The target is glutamate–ammonia-ligase adenylyltransferase from an unclassified Arthrobacter, possibly just one domain of it.

Target sequence: MSLARRLISAGFSDLEKGERFLAARELDGIDQDTIFAGLHLSANPDTALQSLVRLIEKHPSLRQLAGEHPDRSEPLYRLLGASEALGSS

Starting nanobody, numbered sequentially along its chain: QVQLQESGGGLVQPGGSLRLSCAASGSISSKDAVGWYRQAPGKQREPVAISLSASITLYAEPVKGRFTISRDNAQNKVYLQMNSLKPEDTAVYYCWLPIHGEEDPSWGQGTQVTVSS

Here is the predicted structure of the unmutated complex.
């Protein structure tokens, strides 16, 4: 399955931005299948992916949680997709 | 293996406040993410808040500005301060620790929060 088709299947509305964020160095070393499993849990995968990249940039240790089995990482992805504001709030 | 015990729930009127506590039986690293879920009767569990490391928290949209997660890593405790409670907040609240080595997250019995007049 192509990357664009995977993004569509996960519910992305902006495929170009999705591809750009998936290529971010902050996600290096995380299995892409694991990221997509998490994004499938999100109500807003575009927001979830963008937020994930920004949070890992600020807190590289989150890379480990983002790469965990979906049963353990589910709350992260669901909250990332539900939140439109990130950072100190 | 870490075991979790939630407490602090109860019956409260709309607009009231409650403070939930979660005691962990094992060590919680300052690098561990910790959080709270809730589950209303007949609904799926939903995440409410997560504290990522020391300085980042995420909140579900319906609770932003009303709920505050905090942690005391020295005592292995996690808290949820709930203000301006609404009937929609009625649920069993669970804490969780997503990073526990090889095993699934432990779930406690939760603590019931009921917001009703």
């Amino acid at each position: 399955m192509s990357l664009a088709r995977r993004l569509i299947s996960a519910g992305f509305s902006d495929l170009e931005k999705g591809e750009r964020f998936l290529a971010a160095r902050e996600l290096d070393g995380i299995d892409q299948d694991t990221i997509f499993a998490g994004l499938h849990l999100s109500a807003n995968p575009d927001t979830a992916l963008q937020s994930l990249v920004r949070l890992i940039e600020k807190h590289p240790s989150l890379r480990q949680l983002a790469g965990e089995h979906p049963d353990r990482s589910e709350p992260l992805y669901r909250l990332l997709g539900a939140s439109e504001a990130l950072g100190s709030s | 293996q870490v075991q979790l015990q939630e407490s602090g729930g109860g019956l409260v009127q709309p607009g009231g406040s409650l403070r939930l506590s979660c005691a962990a039986s094992g060590s919680i690293s300052s690098k561990d993410a910790v959080g709270w879920y809730r589950q209303a009767p007949g609904k799926q569990r939903e995440p409410v808040a997560i504290s990522l490391s020391a300085s980042i928290t995420l909140y579900a949209e319906p609770v932003k500005g009303r709920f505050t997660i905090s942690r005391d890593n020295a005592q292995n405790k996690v808290y949820l301060q709930m203000n301006s409670l609404k009937p929609e907040d009625t649920a069993v609240y669970y804490c969780w620790l997503p990073i526990h080595g090889e095993e699934d997250p432990s779930w406690g019995q939760g603590t019931q929060v009921t917001v009703s007049s």

Every structure and binding outcome here comes from prediction, and none has been measured.

## Candidate 1: P98L

The running best begins as the starting nanobody, whose CDR3 residue P98 packs against the target's L65. If it acquires P98L, which way does predicted binding move?

Downward, most likely. The variant has no reliable pose, so its contacts cannot be read. Proline restricts the backbone, and this version of the loop may depend on that stiffness.

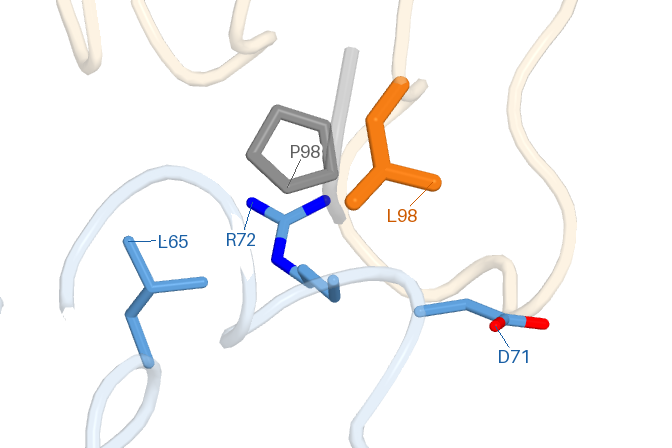
P98L near the target's L65, D71 and R72, with the old side chain gray, the new one orange and target residues blue. Each close-up shows one of several predicted models, with close polar atoms joined by dashes; some don't hold up in repeat predictions, and the text doesn't count them.

## Candidate 2: P98Q

Should P98Q, which makes that same neighbour of the target's L65 polar, go into an affinity-maturation round?

No; it is predicted to undermine binding. The placement is again uncertain. Glutamine frees the backbone and offers an amide to a greasy leucine, and either could be costly.

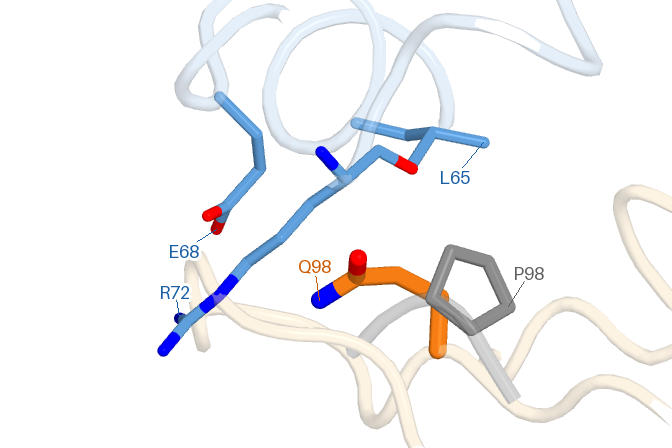
P98Q laid onto the earlier pose, with the target's L65, E68 and R72.

## Candidate 3: L58S

The nanobody's L58, in CDR2, rests on the target's helical residues L79 and L80. Can you tell whether L58S loses or gains affinity relative to the running best?

It loses predicted affinity. No dependable pose emerges, but a small, polar serine would probably leave two hydrophobic side chains poorly covered.

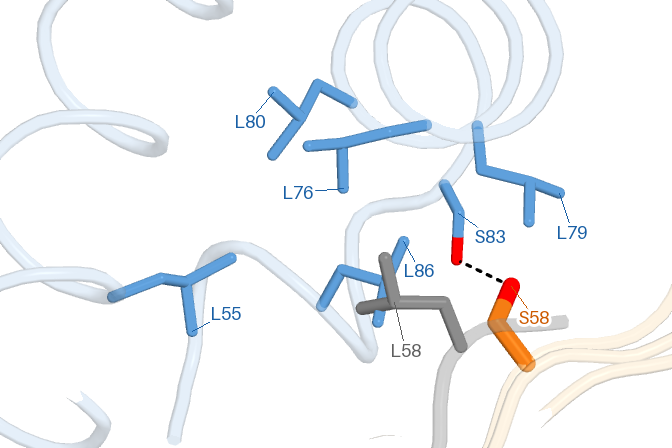
L58S among the target's L55, L76, L79, L80, S83 and L86.

## Candidate 4: W96L and P98V

In CDR3, W96 lies against the target's P75, and P98 against its L65. Is the variant with W96L and P98V a poorer binder than the running best?

Yes, it is predicted to be poorer, and its position on the target is unresolved. Aromatic rings stack well on proline, so losing tryptophan may hurt, but the two edits cannot be judged separately.

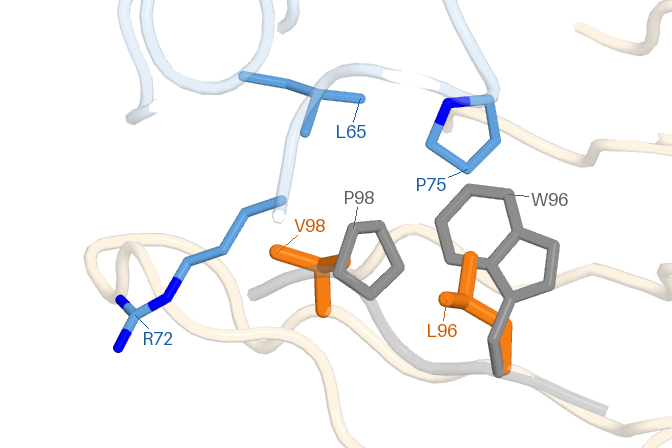
W96L and P98V laid onto the earlier pose, with the target's L65, R72 and P75.

## Candidate 5: P98W

Suppose P98W puts a large aromatic ring where proline meets the target's L65. Where does predicted binding go?

Most likely down, with no trustworthy pose. Aliphatic, polar and aromatic replacements have each fared worse as single edits, which suggests that the starting loop relies on proline's shape.

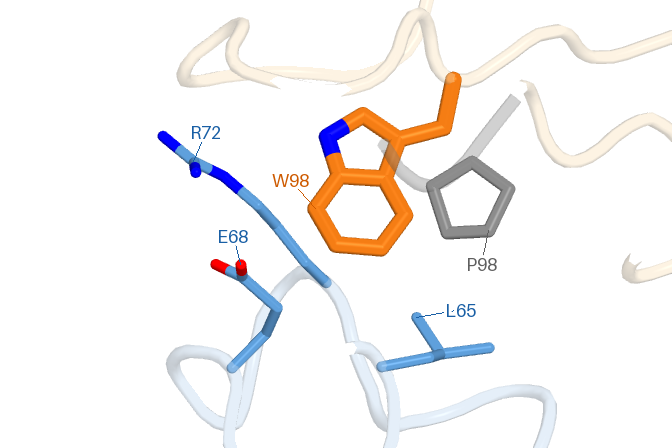
P98W beside the target's L65, E68 and R72.

## Candidate 6: L52G and H100Q

CDR2's L52 packs on the target's L62, while CDR3's H100 has no steady contact. Do L52G and H100Q belong in a maturation round?

No; together they seem to weaken predicted binding, and the pose is uncertain. Glycine removes a leucine-to-leucine contact and loosens the backbone, making it the likelier cause, though this pair does not isolate it.

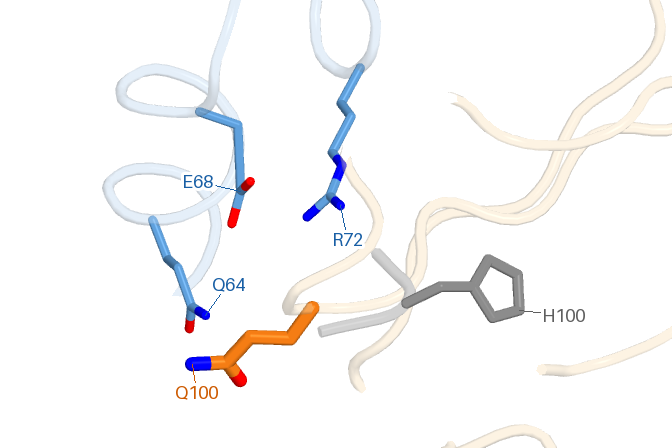
H100Q laid onto the earlier pose, with the target's Q64, E68 and R72.

## Candidate 7: E103Q

E103, in CDR3, hydrogen-bonds through its backbone to the target's R72. Does removing its charge with E103Q lose or gain affinity?

Neither, in the prediction, so the running best stays. The pose is too uncertain to confirm that the bond survives, but a backbone bond need not depend on a charged side chain.

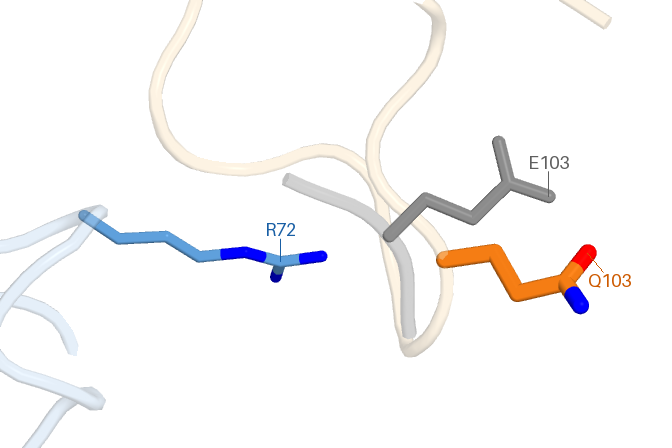
E103Q next to the target's R72.

## Candidate 8: Y59F

CDR2's Y59 only grazes the target's L79, S83 and S89. Does Y59F make a poorer binder than the running best?

No, it is modelled as roughly equivalent and is not kept. The backbone of F59 hydrogen-bonds to the target's S83, and the nanobody's L58 picks up the target's A85, while E102 loses its backbone bond to the target's R72. These shifts may cancel, and the tyrosine hydroxyl looks dispensable.

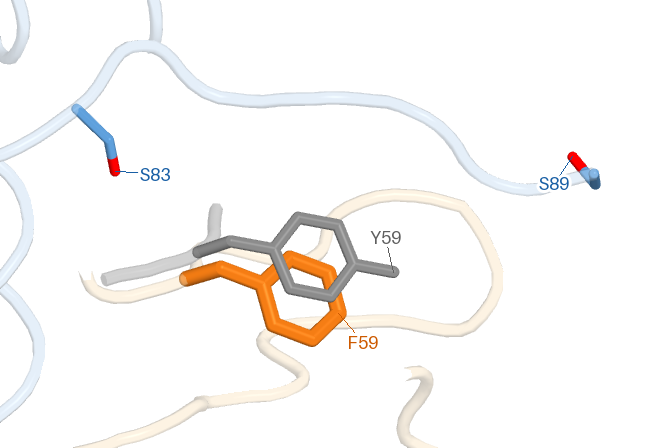
Y59F with the target's S83 and S89.

## Candidate 9: I56V, T57F, G101F and D104N

In CDR2, I56 packs on the target's L55 and H59, and T57 hydrogen-bonds to the backbone of its S89. In CDR3, G101 brushes the target's R72, and D104 sits near its like-charged D71. If the running best acquires I56V, T57F, G101F and D104N, which way does predicted binding move?

Probably nowhere, and the set is left behind. No reliable pose is available. Relief of charge repulsion could offset losses in CDR2, or all four edits could matter little.

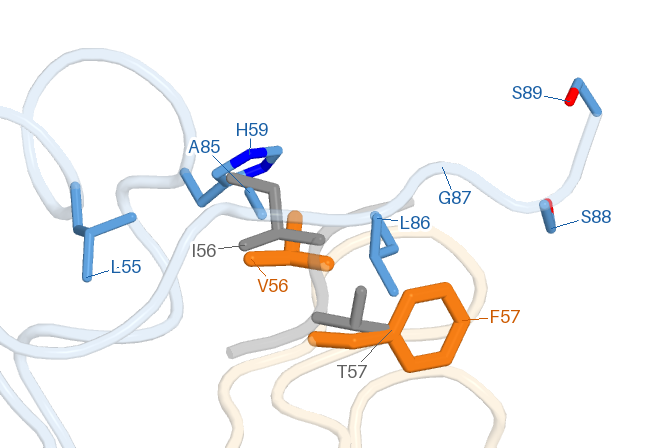
I56V and T57F with the target's L55, H59 and the stretch from A85 to S89.

## Candidate 10: A33V, A54T, P98L and E102P

CDR1's A33 lightly touches the target's L65, and CDR2's A54 has no steady partner. P98 packs on the target's L65, and E102's backbone bonds to its R72. Should A33V, A54T, P98L and E102P go forward together?

Yes; they are predicted to boost binding, and all four enter the running best. L98 now packs on the target's R72, P102 only skims that arginine, and D104 no longer sits close to the target's D71. V33 and T54 engage no more than their predecessors did.

P98L fared worse alone, so its surroundings seem to matter. Perhaps the new proline at 102 supplies stiffness that lets leucine lie along arginine's hydrocarbon stem, but no single edit can take the credit.

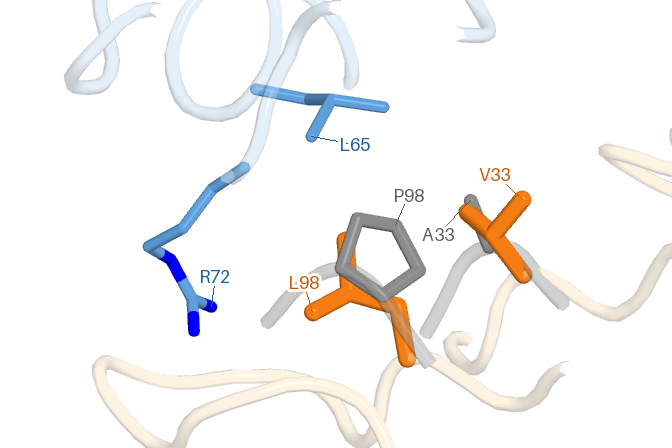
P98L and A33V with the target's L65 and R72.

## Candidate 11: Y59E

The nanobody's Y59 now makes glancing contact with the target's L79 and A82. Would you expect Y59E to lose or gain affinity?

It loses predicted affinity, and no firm pose is found. Since phenylalanine was tolerated earlier, the ring may be what counts, perhaps by supporting the nanobody's own fold. A charge near that hydrophobic surface may also be unwelcome.

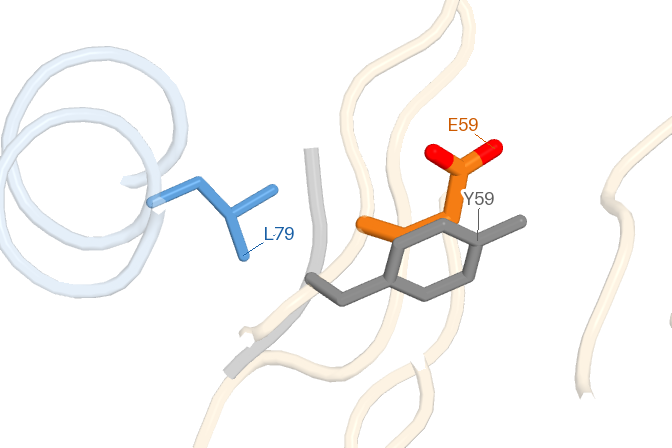
Y59E near the target's L79.

## Candidate 12: I50R

CDR2's I50 packs against the target's P75 and L79. Is the I50R variant a poorer binder than the running best?

Yes, far poorer by prediction, with no credible placement. Arginine would push a long, charged side chain into the hydrophobic middle of the interface, where it probably can neither fit nor stay hydrated.

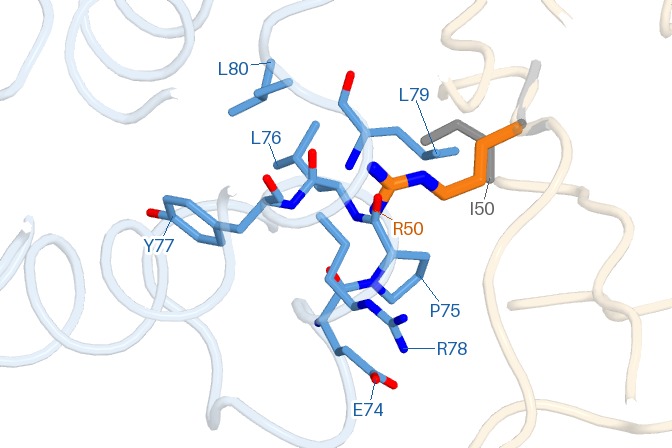
I50R laid onto the earlier pose, with the target's residues E74 through L80.

## Candidate 13: I99K and D104P

I99 and D104, both in CDR3, make only slight contact with the target's R72. Imagine the running best with I99K and D104P: where does predicted binding head?

Upward, most likely, and both edits are carried forward. K99 and P104 still just brush that arginine, so contacts do not explain the gain. Another proline may steady the loop, or a less negative CDR3 may suit the target's acidic D71 nearby.

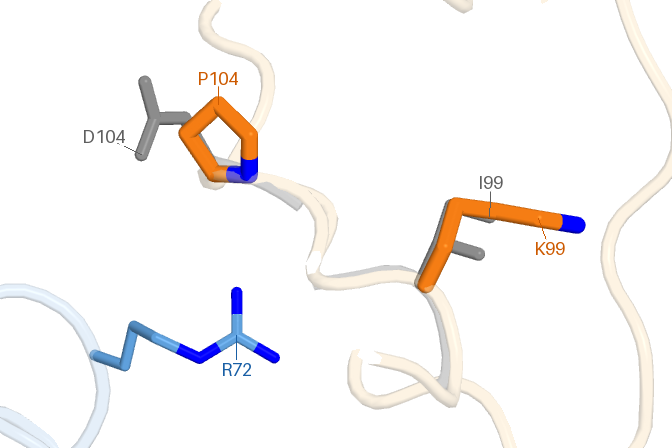
I99K and D104P around the target's R72.

## Candidate 14: S53T

S53, in CDR2, has no lasting contact with the target. Does S53T earn a place in the maturation round?

Yes; it seems to strengthen predicted binding and joins the running best. T53 also stays clear of the target, but over in CDR3, K99 gains a backbone hydrogen bond to the target's R72. Any link is indirect, perhaps through the branched threonine adjusting how the loops settle.

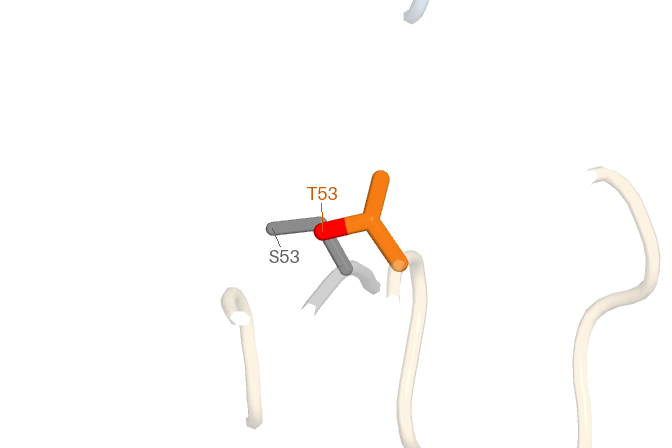
S53T, with no target residue close enough to be drawn.

## Candidate 15: V33W

CDR1's V33 just reaches the target's L65. Can you say whether the much bulkier V33W loses or gains affinity?

It loses affinity in the model. W33 does pack on the target's L65 and L76, but the nanobody's L52 loses its own contact with that L76. The ring appears to displace a well-fitted neighbour, so added contact need not mean a better fit.

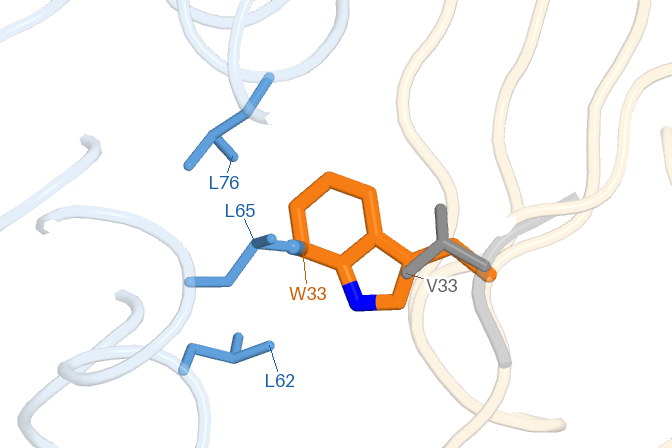
V33W with the target's L62, L65 and L76.

## Candidate 16: T57A

In the running best, CDR2's T57 has no steady hold on the target. Does T57A give a poorer binder?

No, the predicted binding is about equal, and threonine stays. A57 merely grazes the target's A85, which suggests a peripheral position that asks little of its side chain.

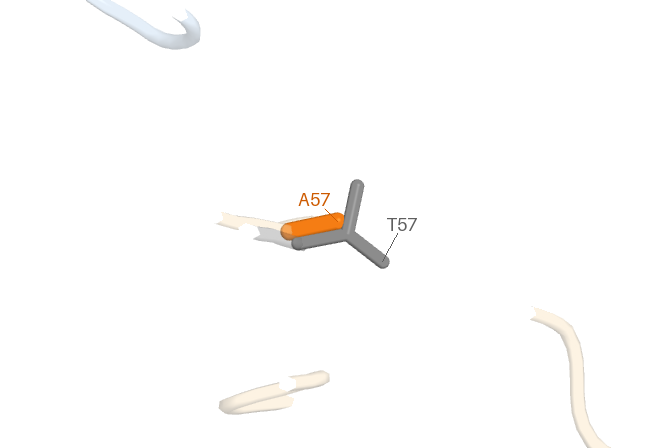
T57A, with no target residue near enough to be shown.

## Candidate 17: G101W

CDR3's G101 now hydrogen-bonds through its backbone to the target's R72. If G101W is introduced, which way does predicted binding move?

It probably stays flat, and glycine remains. W101 packs on the arginine in place of the hydrogen bond. Tryptophan pairs well with arginine, so this may be an even exchange.

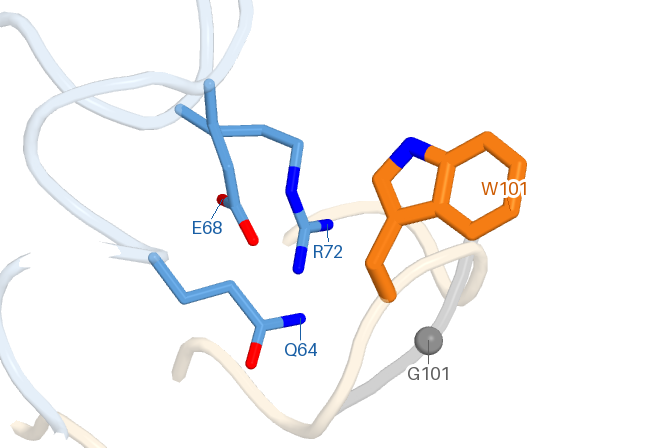
G101W with the target's Q64, E68 and R72.

## Candidate 18: H100Q

H100, in CDR3, now lightly touches the target's Q64. Should H100Q on its own go into the maturation round?

It is optional; predicted binding seems unaffected, and the edit is not kept. Q100 makes similarly faint contact with the target's R72. This points further toward L52G as the trouble in candidate 6, although the surrounding sequence has since changed.

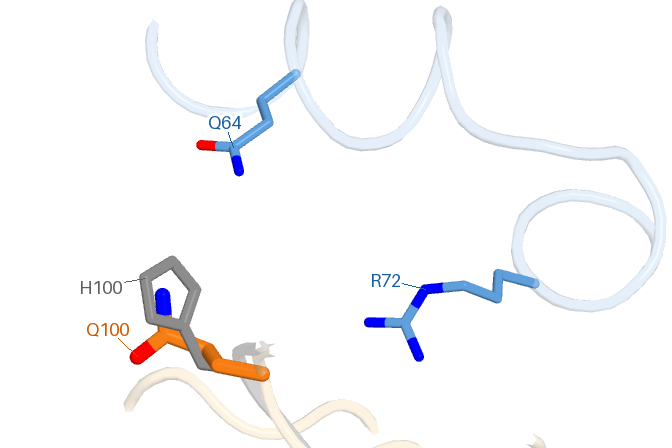
H100Q with the target's Q64 and R72.

## Candidate 19: S55G

CDR2's S55 makes no steady contact with the target. Does S55G lose or gain affinity relative to the running best?

It gains predicted affinity and is kept. G55 has no target partner either, but its neighbour T54 now packs on the target's H59 and L62. Glycine allows backbone angles that other residues resist, which may let the CDR2 turn settle against the target.

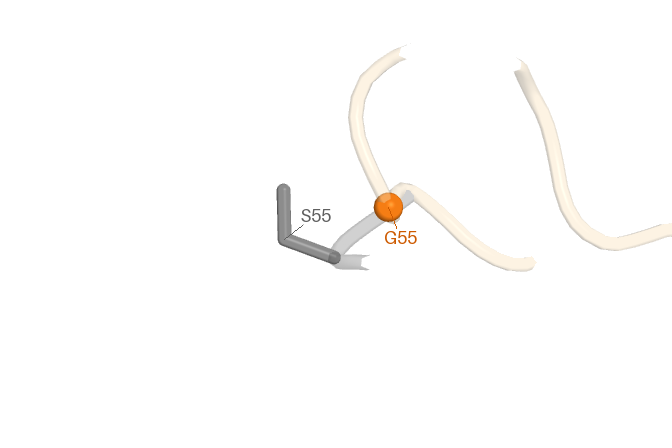
S55G, with no target residue within drawing distance.

## What this target wants

The best design overall is candidate 19, carrying A33V, S53T, A54T, S55G, P98L, I99K, E102P and D104P. It is predicted to bind far better than the starting nanobody, with moderate confidence in the modelled interface.

Final sequence: QVQLQESGGGLVQPGGSLRLSCAASGSISSKDVVGWYRQAPGKQREPVAISLTTGITLYAEPVKGRFTISRDNAQNKVYLQMNSLKPEDTAVYYCWLLKHGPEPPSWGQGTQVTVSS

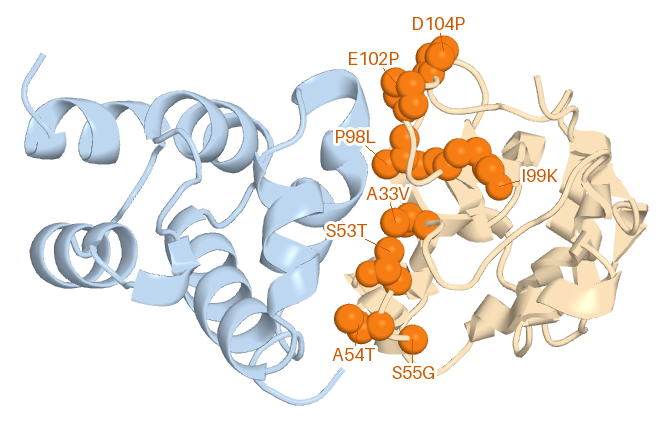
The whole final complex, with the target pale blue, the nanobody pale orange and side chains that differ from the start as orange spheres.

The predictions favor hydrophobic cover for the target's helical surface. The nanobody's Y37, P47, I50 and W96 gather on the target's P75, while P47, I50 and L58 cover its L79. L58 also reaches the target's L80, and L52 meets its L62 and L76. Aliphatic side chains seem to suit 50, 52 and 58, and rings 37 and 96. At the rim, T54 and I56 pack on the target's H59, Y37 hydrogen-bonds to its E74, and the framework's K64 bonds to the backbone of its S83.

The other anchor is the target's R72, held by L98 and by backbone hydrogen bonds from K99, G101 and E103. Loop shape appears to matter most here: the favored CDR3 has prolines at 102 and 104, though each arrived with other edits. In CDR2, the predictions favor threonine at 53 and glycine at 55, neither in steady contact with the target. Positions 57, 100, 101 and 103 tolerate the single edits tried.

Above all, the predictions argue against arginine at 50. They also disfavor serine at 58, glutamate in place of the ring at 59, tryptophan at 33, probably glycine at 52, and replacing P98 with no other change to the starting design.